Researcher: The target is a DUF2383 domain-containing protein: MEANKSYKSFNENKSIEELKYNMLQYTIRIEEELIEYKFYQNLIEASTFKGNSMNLFENLEMFKKDIKTTEKEAFALLDEIKLHSNSISNKIECDDLSCDNFFINKHNELEEKTYNFFRKCKAFKIQMFQYLESVLKI

The starting binder is a nanobody: QVQLVESGGGLVQAGGSLRLSCAASGSISSIIFTGWYRQAPGKERELVAAINRSGDSTYYADSVKGRFTISRDNAKNTVYLQMNSLKPEDTAVYYCAALSPKGVKLYWGQGTQVTVSS

Co-folded model of the target and the binder:
Amino acid sequence: MEANKSYKSFNENKSIEELKYNMLQYTIRIEEELIEYKFYQNLIEASTFKGNSMNLFENLEMFKKDIKTTEKEAFALLDEIKLHSNSISNKIECDDLSCDNFFINKHNELEEKTYNFFRKCKAFKIQMFQYLESVLKI
Amino acid sequence: QVQLVESGGGLVQAGGSLRLSCAASGSISSIIFTGWYRQAPGKERELVAAINRSGDSTYYADSVKGRFTISRDNAKNTVYLQMNSLKPEDTAVYYCAALSPKGVKLYWGQGTQVTVSS
């Protein structure tokens, strides 16, 4: 019997391998955000700004701080994804039905965290780019 | 809706020169910065140089200062990376990236391979 090879999680339309693939895709997207945020930090540090912009220093320092905070959140989320990917591998070997409920709750929680992270990134970029457009010398 | 096309990569001997081009098309009026990244095998992608629309703000990574020059031709919507005194350590895939505030994202090209042989 090849039941272990065909084991399905609680979501019958998704194999364990599909769930691991999704976690890999989340990892790639988060790493892409980190690359983008490094560009934004270098942009702020290298740019020439309109000298008469109100509160220029305070606003630029706020955005630099928010970039660093987002980078810390990204690394924490990547660590959680790594731990969950290990749990997916252990799930393949688990025959106890109680594993399914705990595992599914953790999986859904992590997907929600990842979604909220991307929403926060988008909201931050809107605010930062609107400001930068107003103060950058072009 | 911004497309970036890199060109000018290839094989060159150490000490040689190459000029990379990044041609932008589409909704290009929203681009405020263009940059070059590179990624060597097994390494993270790193920002090498960047230039704003007017050309009066530039950035260079320490590893390329004095050897690489970024410039732009706004009539052609093209950004150039002149790479002189090339070293084997400069071997990488070079990617053009453009910042568009209206798209709320960084656009990427497909990359062009630069290989520097000793």

Where do they meet?

Modeller: The target offers a helical surface with hydrophobic Phe39, Leu43 and Phe129, acidic Glu36 and Glu133, and loop residues including Thr48 and the tail from Leu136 to Ile138. The nanobody, numbered sequentially, uses all three CDRs and some framework. All structures and outcomes here are computed rather than measured, and real binding may differ.

Researcher: Is R53L+Y59W+L99F predicted to improve on the start?

Modeller: Yes, greatly, and it becomes the working design. In CDR3, Phe99 keeps leucine's contacts with target Phe39 and Phe129 and trades Tyr40 for Leu43 and Leu136, plausibly filling that hydrophobic patch better. In CDR2, Leu53 reaches target Ile138, while Trp59 keeps target Ala46 but leaves Asn42, which now hydrogen-bonds to framework Tyr37. No single mutation can be credited.

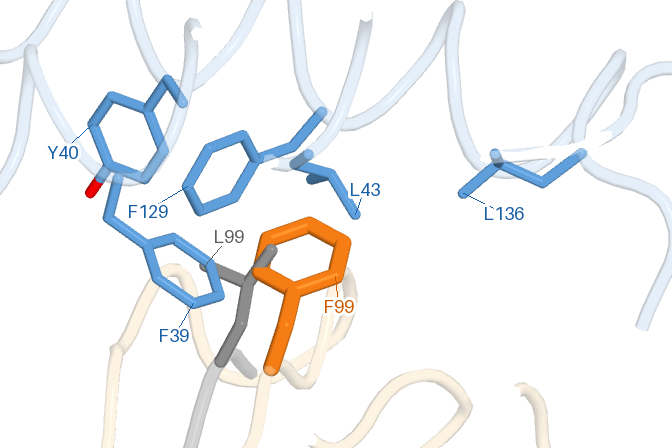
L99F beside target Phe39, Leu43, Phe129 and Leu136, with the old side chain gray, the new orange and target residues blue. Each close-up shows one of several predicted models, with close polar atoms joined by dashes; the text counts only contacts that most of the models share.

Researcher: How does predicted binding shift, if at all, with D56R+A97Y+F99G?

Modeller: Sharply downward, with no reliable placement of the binder. Glycine removes the binder's Phe99 ring, and tyrosine may crowd target Phe39 where binder Ala97 fits. CDR2's Asp56 only grazes target Ile138, so it has little contact to lose.

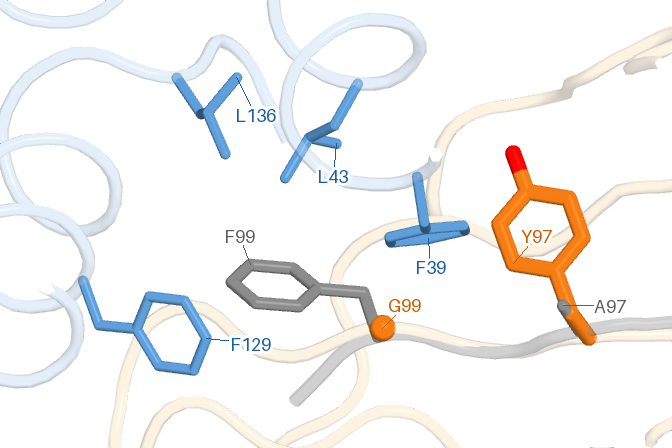
F99G and A97Y, overlaid on the earlier pose, near target Phe39, Leu43 and Phe129.

Researcher: Is N52G+S54A+F99Y+P101M expected to bind worse?

Modeller: Yes, much worse, and its pose is uncertain. Binder Asn52 and Ser54 hydrogen-bond to the target backbone at Lys137 and Ile138, which their replacements' side chains cannot do. In CDR3, Tyr99 may bury a hydroxyl, and Met101 gives up proline's rigidity beside target Glu133.

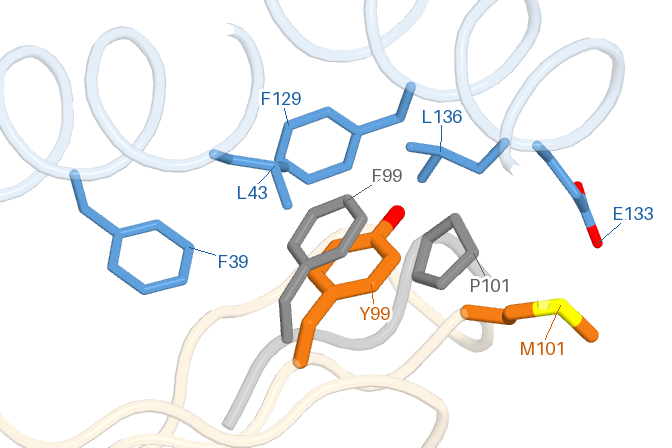
F99Y and P101M, overlaid on the earlier pose, near target Phe39, Phe129 and Glu133.

Researcher: What would you anticipate from A97V+L106I?

Modeller: A predicted improvement, making this the working design. Both CDR3 positions still touch target Phe39, and Ile106 keeps target Glu36 while adding Tyr40. The beta-branched side chains may fit more snugly here, although framework Trp108 loses target Ile35.

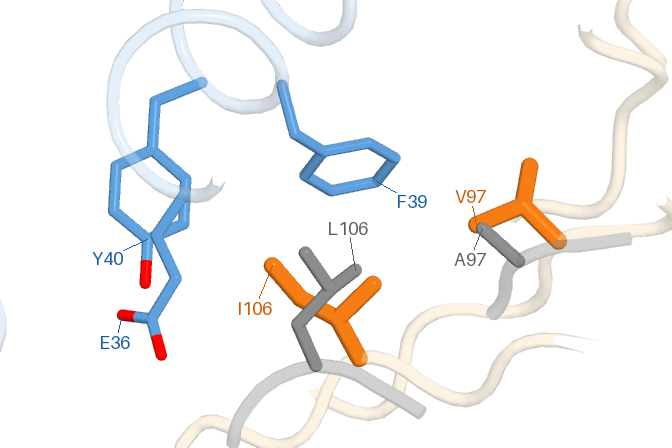
L106I and A97V beside target Glu36, Phe39 and Tyr40.

Researcher: Is W59Y+V97A+F99A+P101T predicted to beat the working design?

Modeller: No, it is a step backward. Binder Ala99 keeps target Phe39 and Phe129 but loses Leu43, while the other mutated positions keep their partners. Smaller side chains probably fill the interface less well, even with framework Trp108 now reaching target Ile35 and Phe39.

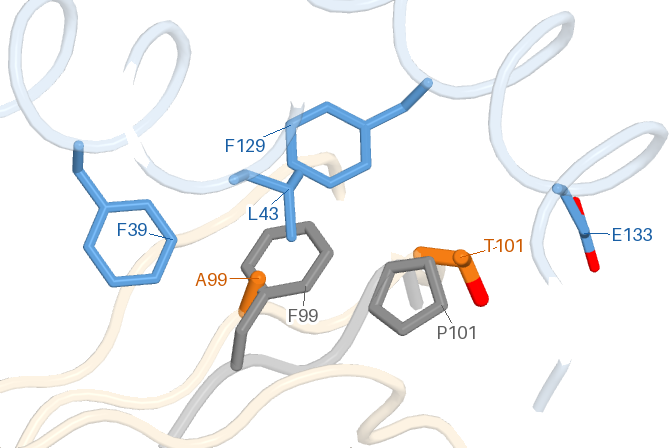
F99A and P101T beside target Phe39, Leu43, Phe129 and Glu133.

Researcher: Does modelled binding shift with S54E+W59V?

Modeller: It falls steeply, leaving no dependable pose. In CDR2, glutamate replaces the serine that hydrogen-bonds to target Ile138's backbone, and valine probably covers target Ala46 less well than tryptophan's broad ring.

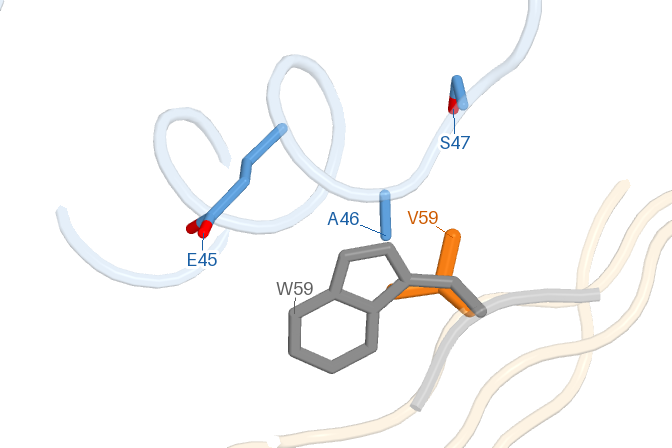
W59V, overlaid on the earlier pose, near target Glu45, Ala46 and Ser47.

Researcher: Is P101R+I106E expected to weaken binding?

Modeller: Yes, greatly, and the binder cannot be placed with confidence. Binder Ile106 lies against target Glu36, Phe39 and Tyr40, so glutamate would meet a like charge and two aromatic rings. Binder Arg101 could in principle pair with target Glu133, but nothing shows that it does.

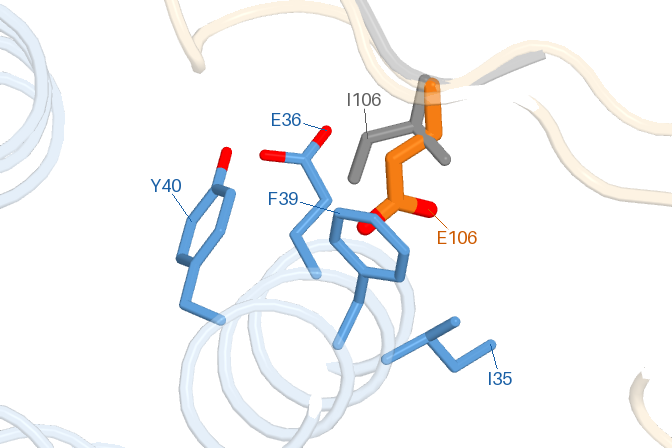
I106E, overlaid on the earlier pose, near target Glu36, Phe39 and Tyr40.

Researcher: What outcome would you expect from D56R+F99A+P101T+I106V?

Modeller: A large predicted decline. Binder Ala99 retains only target Phe39, though Val106 keeps isoleucine's partners, Thr101 adds target Phe129 and Arg56 brushes target Ile138. Framework Tyr37 moves its hydrogen bond from target Asn42 to the Ile35 backbone, suggesting that the binder settles differently.

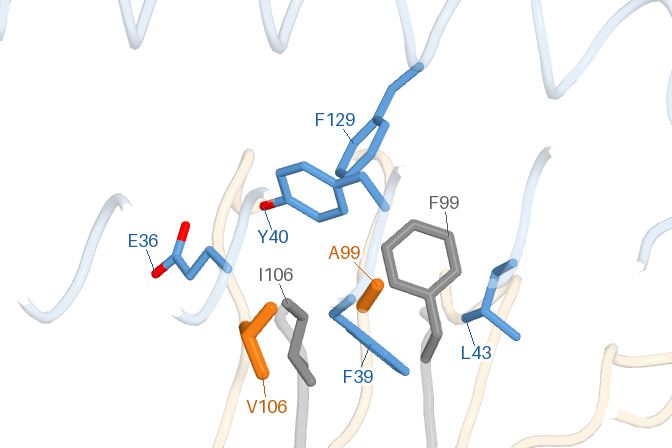
I106V and F99A beside target Glu36, Phe39, Tyr40 and Phe129.

Researcher: Is F33L+W59Y+I106L a predicted improvement?

Modeller: No, a long step backward, with an unresolved pose. CDR1's Phe33 spans target Phe39, Leu43 and Ala46, and leucine may cover them poorly. The other mutations restore starting residues facing target Ala46 and Phe39, so the blame may be shared.

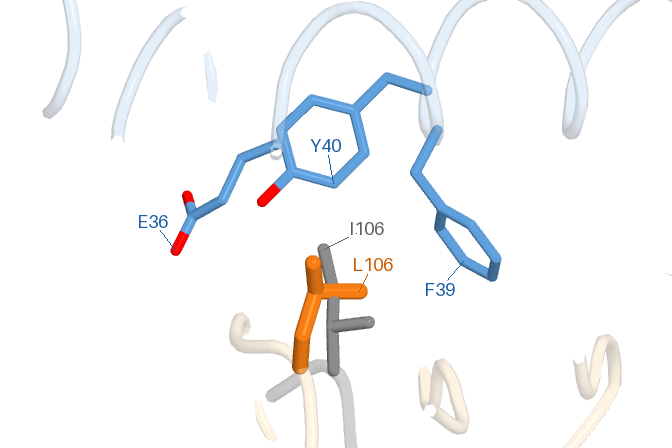
I106L beside target Glu36, Phe39 and Tyr40.

Researcher: Which way, if any, does F33Q+W59H+V104Y+I106H move predicted binding?

Modeller: Far downward, without a trustworthy pose. Binder positions 33, 59 and 106 become more polar, which probably suits the surface around target Phe39 and Ala46 badly. Tyrosine also adds bulk where binder Val104 meets target Lys125 and Phe129.

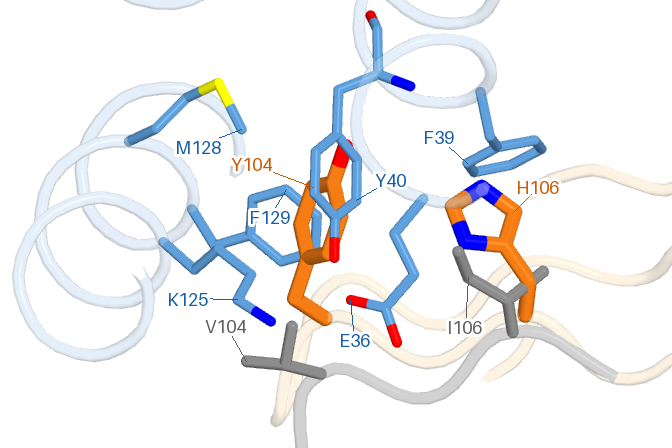
V104Y and I106H, overlaid on the earlier pose, near target Phe39, Tyr40, Lys125 and Phe129.

Researcher: Is W59Y+F99D predicted to bind worse?

Modeller: Yes, far worse, and no clear pose emerges. Binder Asp99 would put a charge among target Phe39, Leu43 and Phe129, where shedding its water is likely costly. Binder Tyr59 also offers target Ala46 a smaller ring.

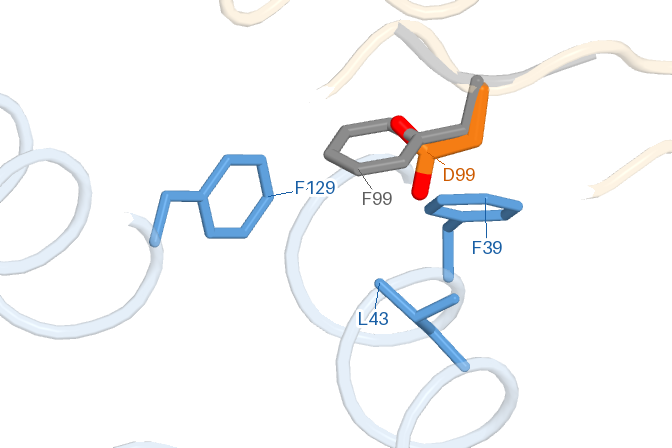
F99D, overlaid on the earlier pose, near target Phe39, Leu43 and Phe129.

Researcher: What would you anticipate with D56I+S57T+F99M+P101L?

Modeller: A steep predicted decline, with the placement in doubt. Binder Met99 stays hydrophobic but lacks a flat ring, and Leu101 may loosen CDR3. In CDR2, Thr57 could disturb serine's hydrogen bond to target Thr48, while Asp56 has no stable contact to lose.

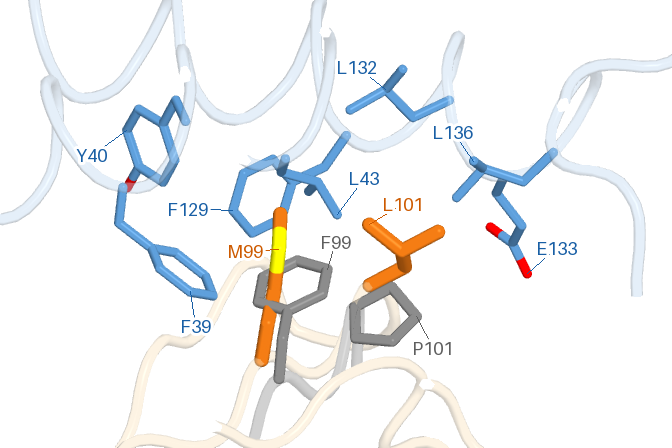
F99M and P101L beside target Phe39, Leu43, Phe129 and Glu133.

Researcher: Is I32V+L53R+G103A+K105Q predicted to improve on the working design?

Modeller: Yes, and it takes over as the working design. CDR1's Val32 keeps target Ile138, which the restored Arg53 only skims. In CDR3, Ala103 makes no lasting contact and Gln105 just grazes target Phe129, so these contacts hardly explain the gain. It may be indirect: binder Phe99 now reaches target Leu132 and Leu136, and binder Pro101 adds target Phe129.

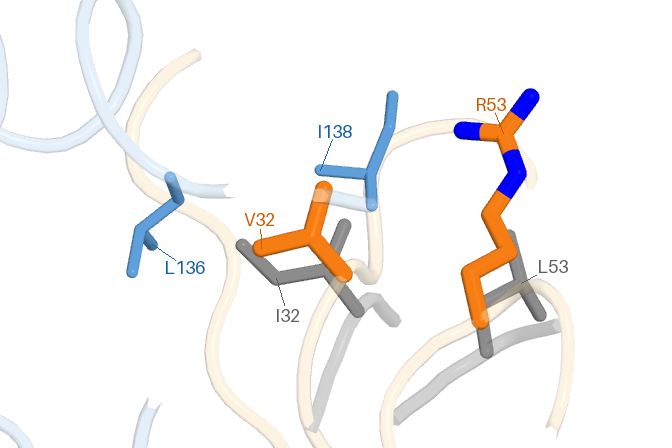
I32V and L53R beside target Leu136 and Ile138.

Researcher: How does computed binding respond to S57L+P101K?

Modeller: It drops sharply, and the pose becomes unreliable. Leucine lacks the hydroxyl that binder Ser57 offers target Thr48. Lysine might complement target Glu133, but it replaces a rigid proline resting against that residue and Phe129.

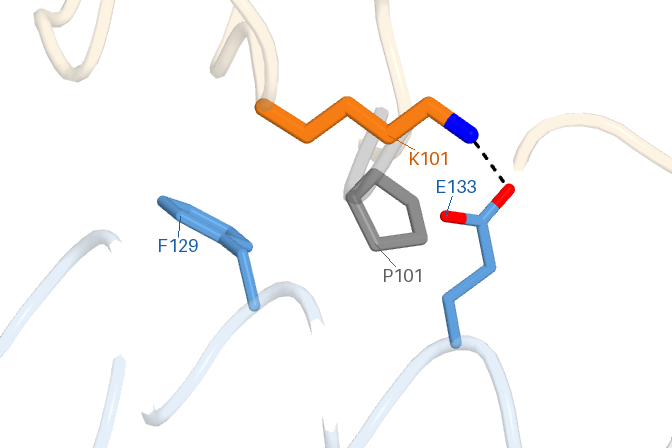
P101K beside target Phe129 and Glu133.

Researcher: Is W59Y+V97A+F99L+I106L expected to bind worse?

Modeller: Yes, much worse. All four restore starting residues. Binder Leu99 loses target Leu132 and Leu136, Leu106 loses target Tyr40 and Phe129, and Tyr59 loses target Glu45, while Ala97 keeps target Phe39. Framework Tyr37 also releases target Asn42. Together, the replaced residues appear to support broader packing.

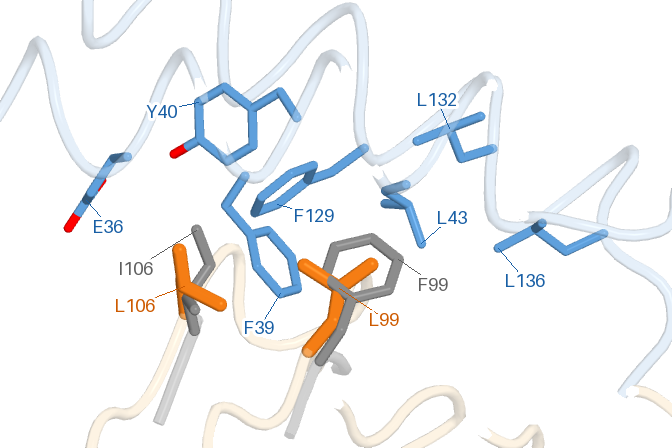
F99L and I106L beside target Tyr40, Phe129, Leu132 and Leu136.

Researcher: What outcome would you expect from W59Y+F99L+P101S+K102G?

Modeller: A large predicted decline, with no settled pose. Binder positions 59 and 99 shrink again. Binder Pro101 and Lys102 both touch target Glu133, and serine and glycine probably offer less packing and a floppier CDR3.

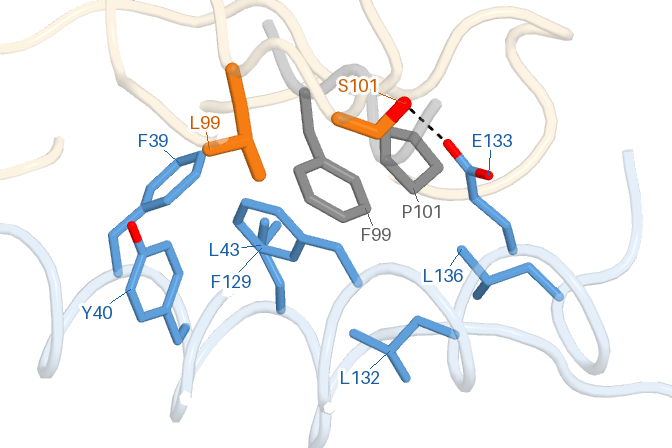
F99L and P101S beside target Phe39, Leu43, Phe129 and Glu133.

Researcher: Is V32I+F99I+K102N+I106Y predicted to be an improvement?

Modeller: No, a major step backward, and the geometry is uncertain. Binder Ile99 may not span phenylalanine's patch, Tyr106 may crowd target Phe39 and Tyr40, and Asn102 removes a positive charge near target Glu133. Binder Ile32 restores the starting residue by target Ile138.

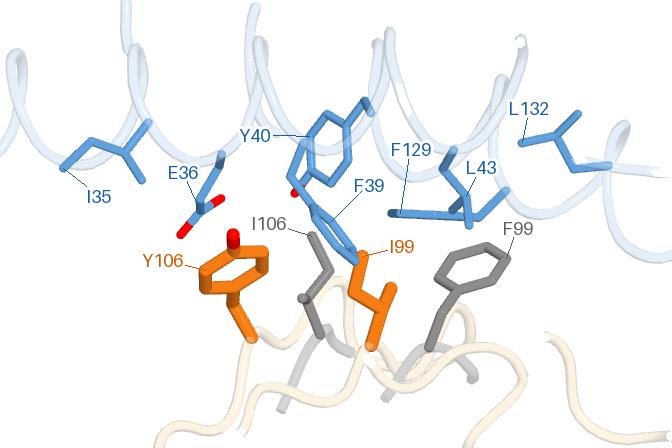
F99I and I106Y beside target Phe39, Tyr40, Leu43 and Phe129.

Researcher: Which design is best overall?

Modeller: The one carrying I32V+Y59W+A97V+L99F+G103A+K105Q+L106I, predicted to bind far better than the start, with a confidently modelled interface: QVQLVESGGGLVQAGGSLRLSCAASGSISSIVFTGWYRQAPGKERELVAAINRSGDSTWYADSVKGRFTISRDNAKNTVYLQMNSLKPEDTAVYYCVAFSPKAVQIYWGQGTQVTVSS

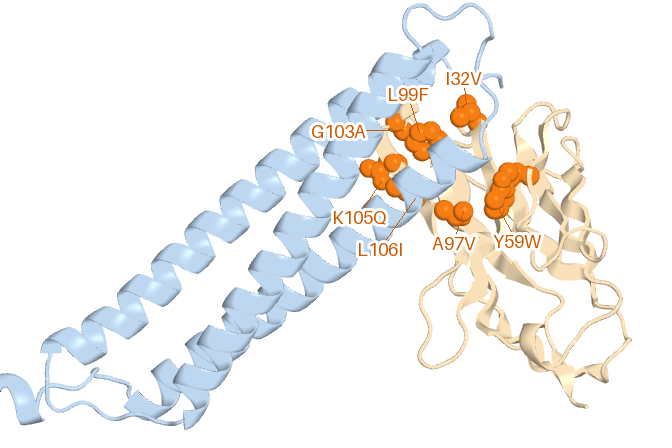
The final complex, with the target pale blue, the binder pale orange and side chains that differ from the start as orange spheres.

Researcher: What does this target want from a binder?

Modeller: The predictions favor close hydrophobic cover of target Phe39, Leu43 and Phe129. On the binder, that means Phe99 at the centre, aromatic Phe33 alongside, and compact, branched Val97, Val104 and Ile106, with Trp59 over target Ala46 and Pro101 against target Phe129 and Glu133. They also favor keeping hydrogen bonds from binder Asn52 and Ser54 to the target's tail, Ser57 to target Thr48, and Tyr37 to target Asn42.

They disfavor designs that replace binder Phe99 or Pro101, shrink the rings at 33 or 59, put charged or bulky residues at 106, or replace CDR2's small hydrogen-bonding side chains. Because the mutations always come in groups, each single-position preference remains an inference.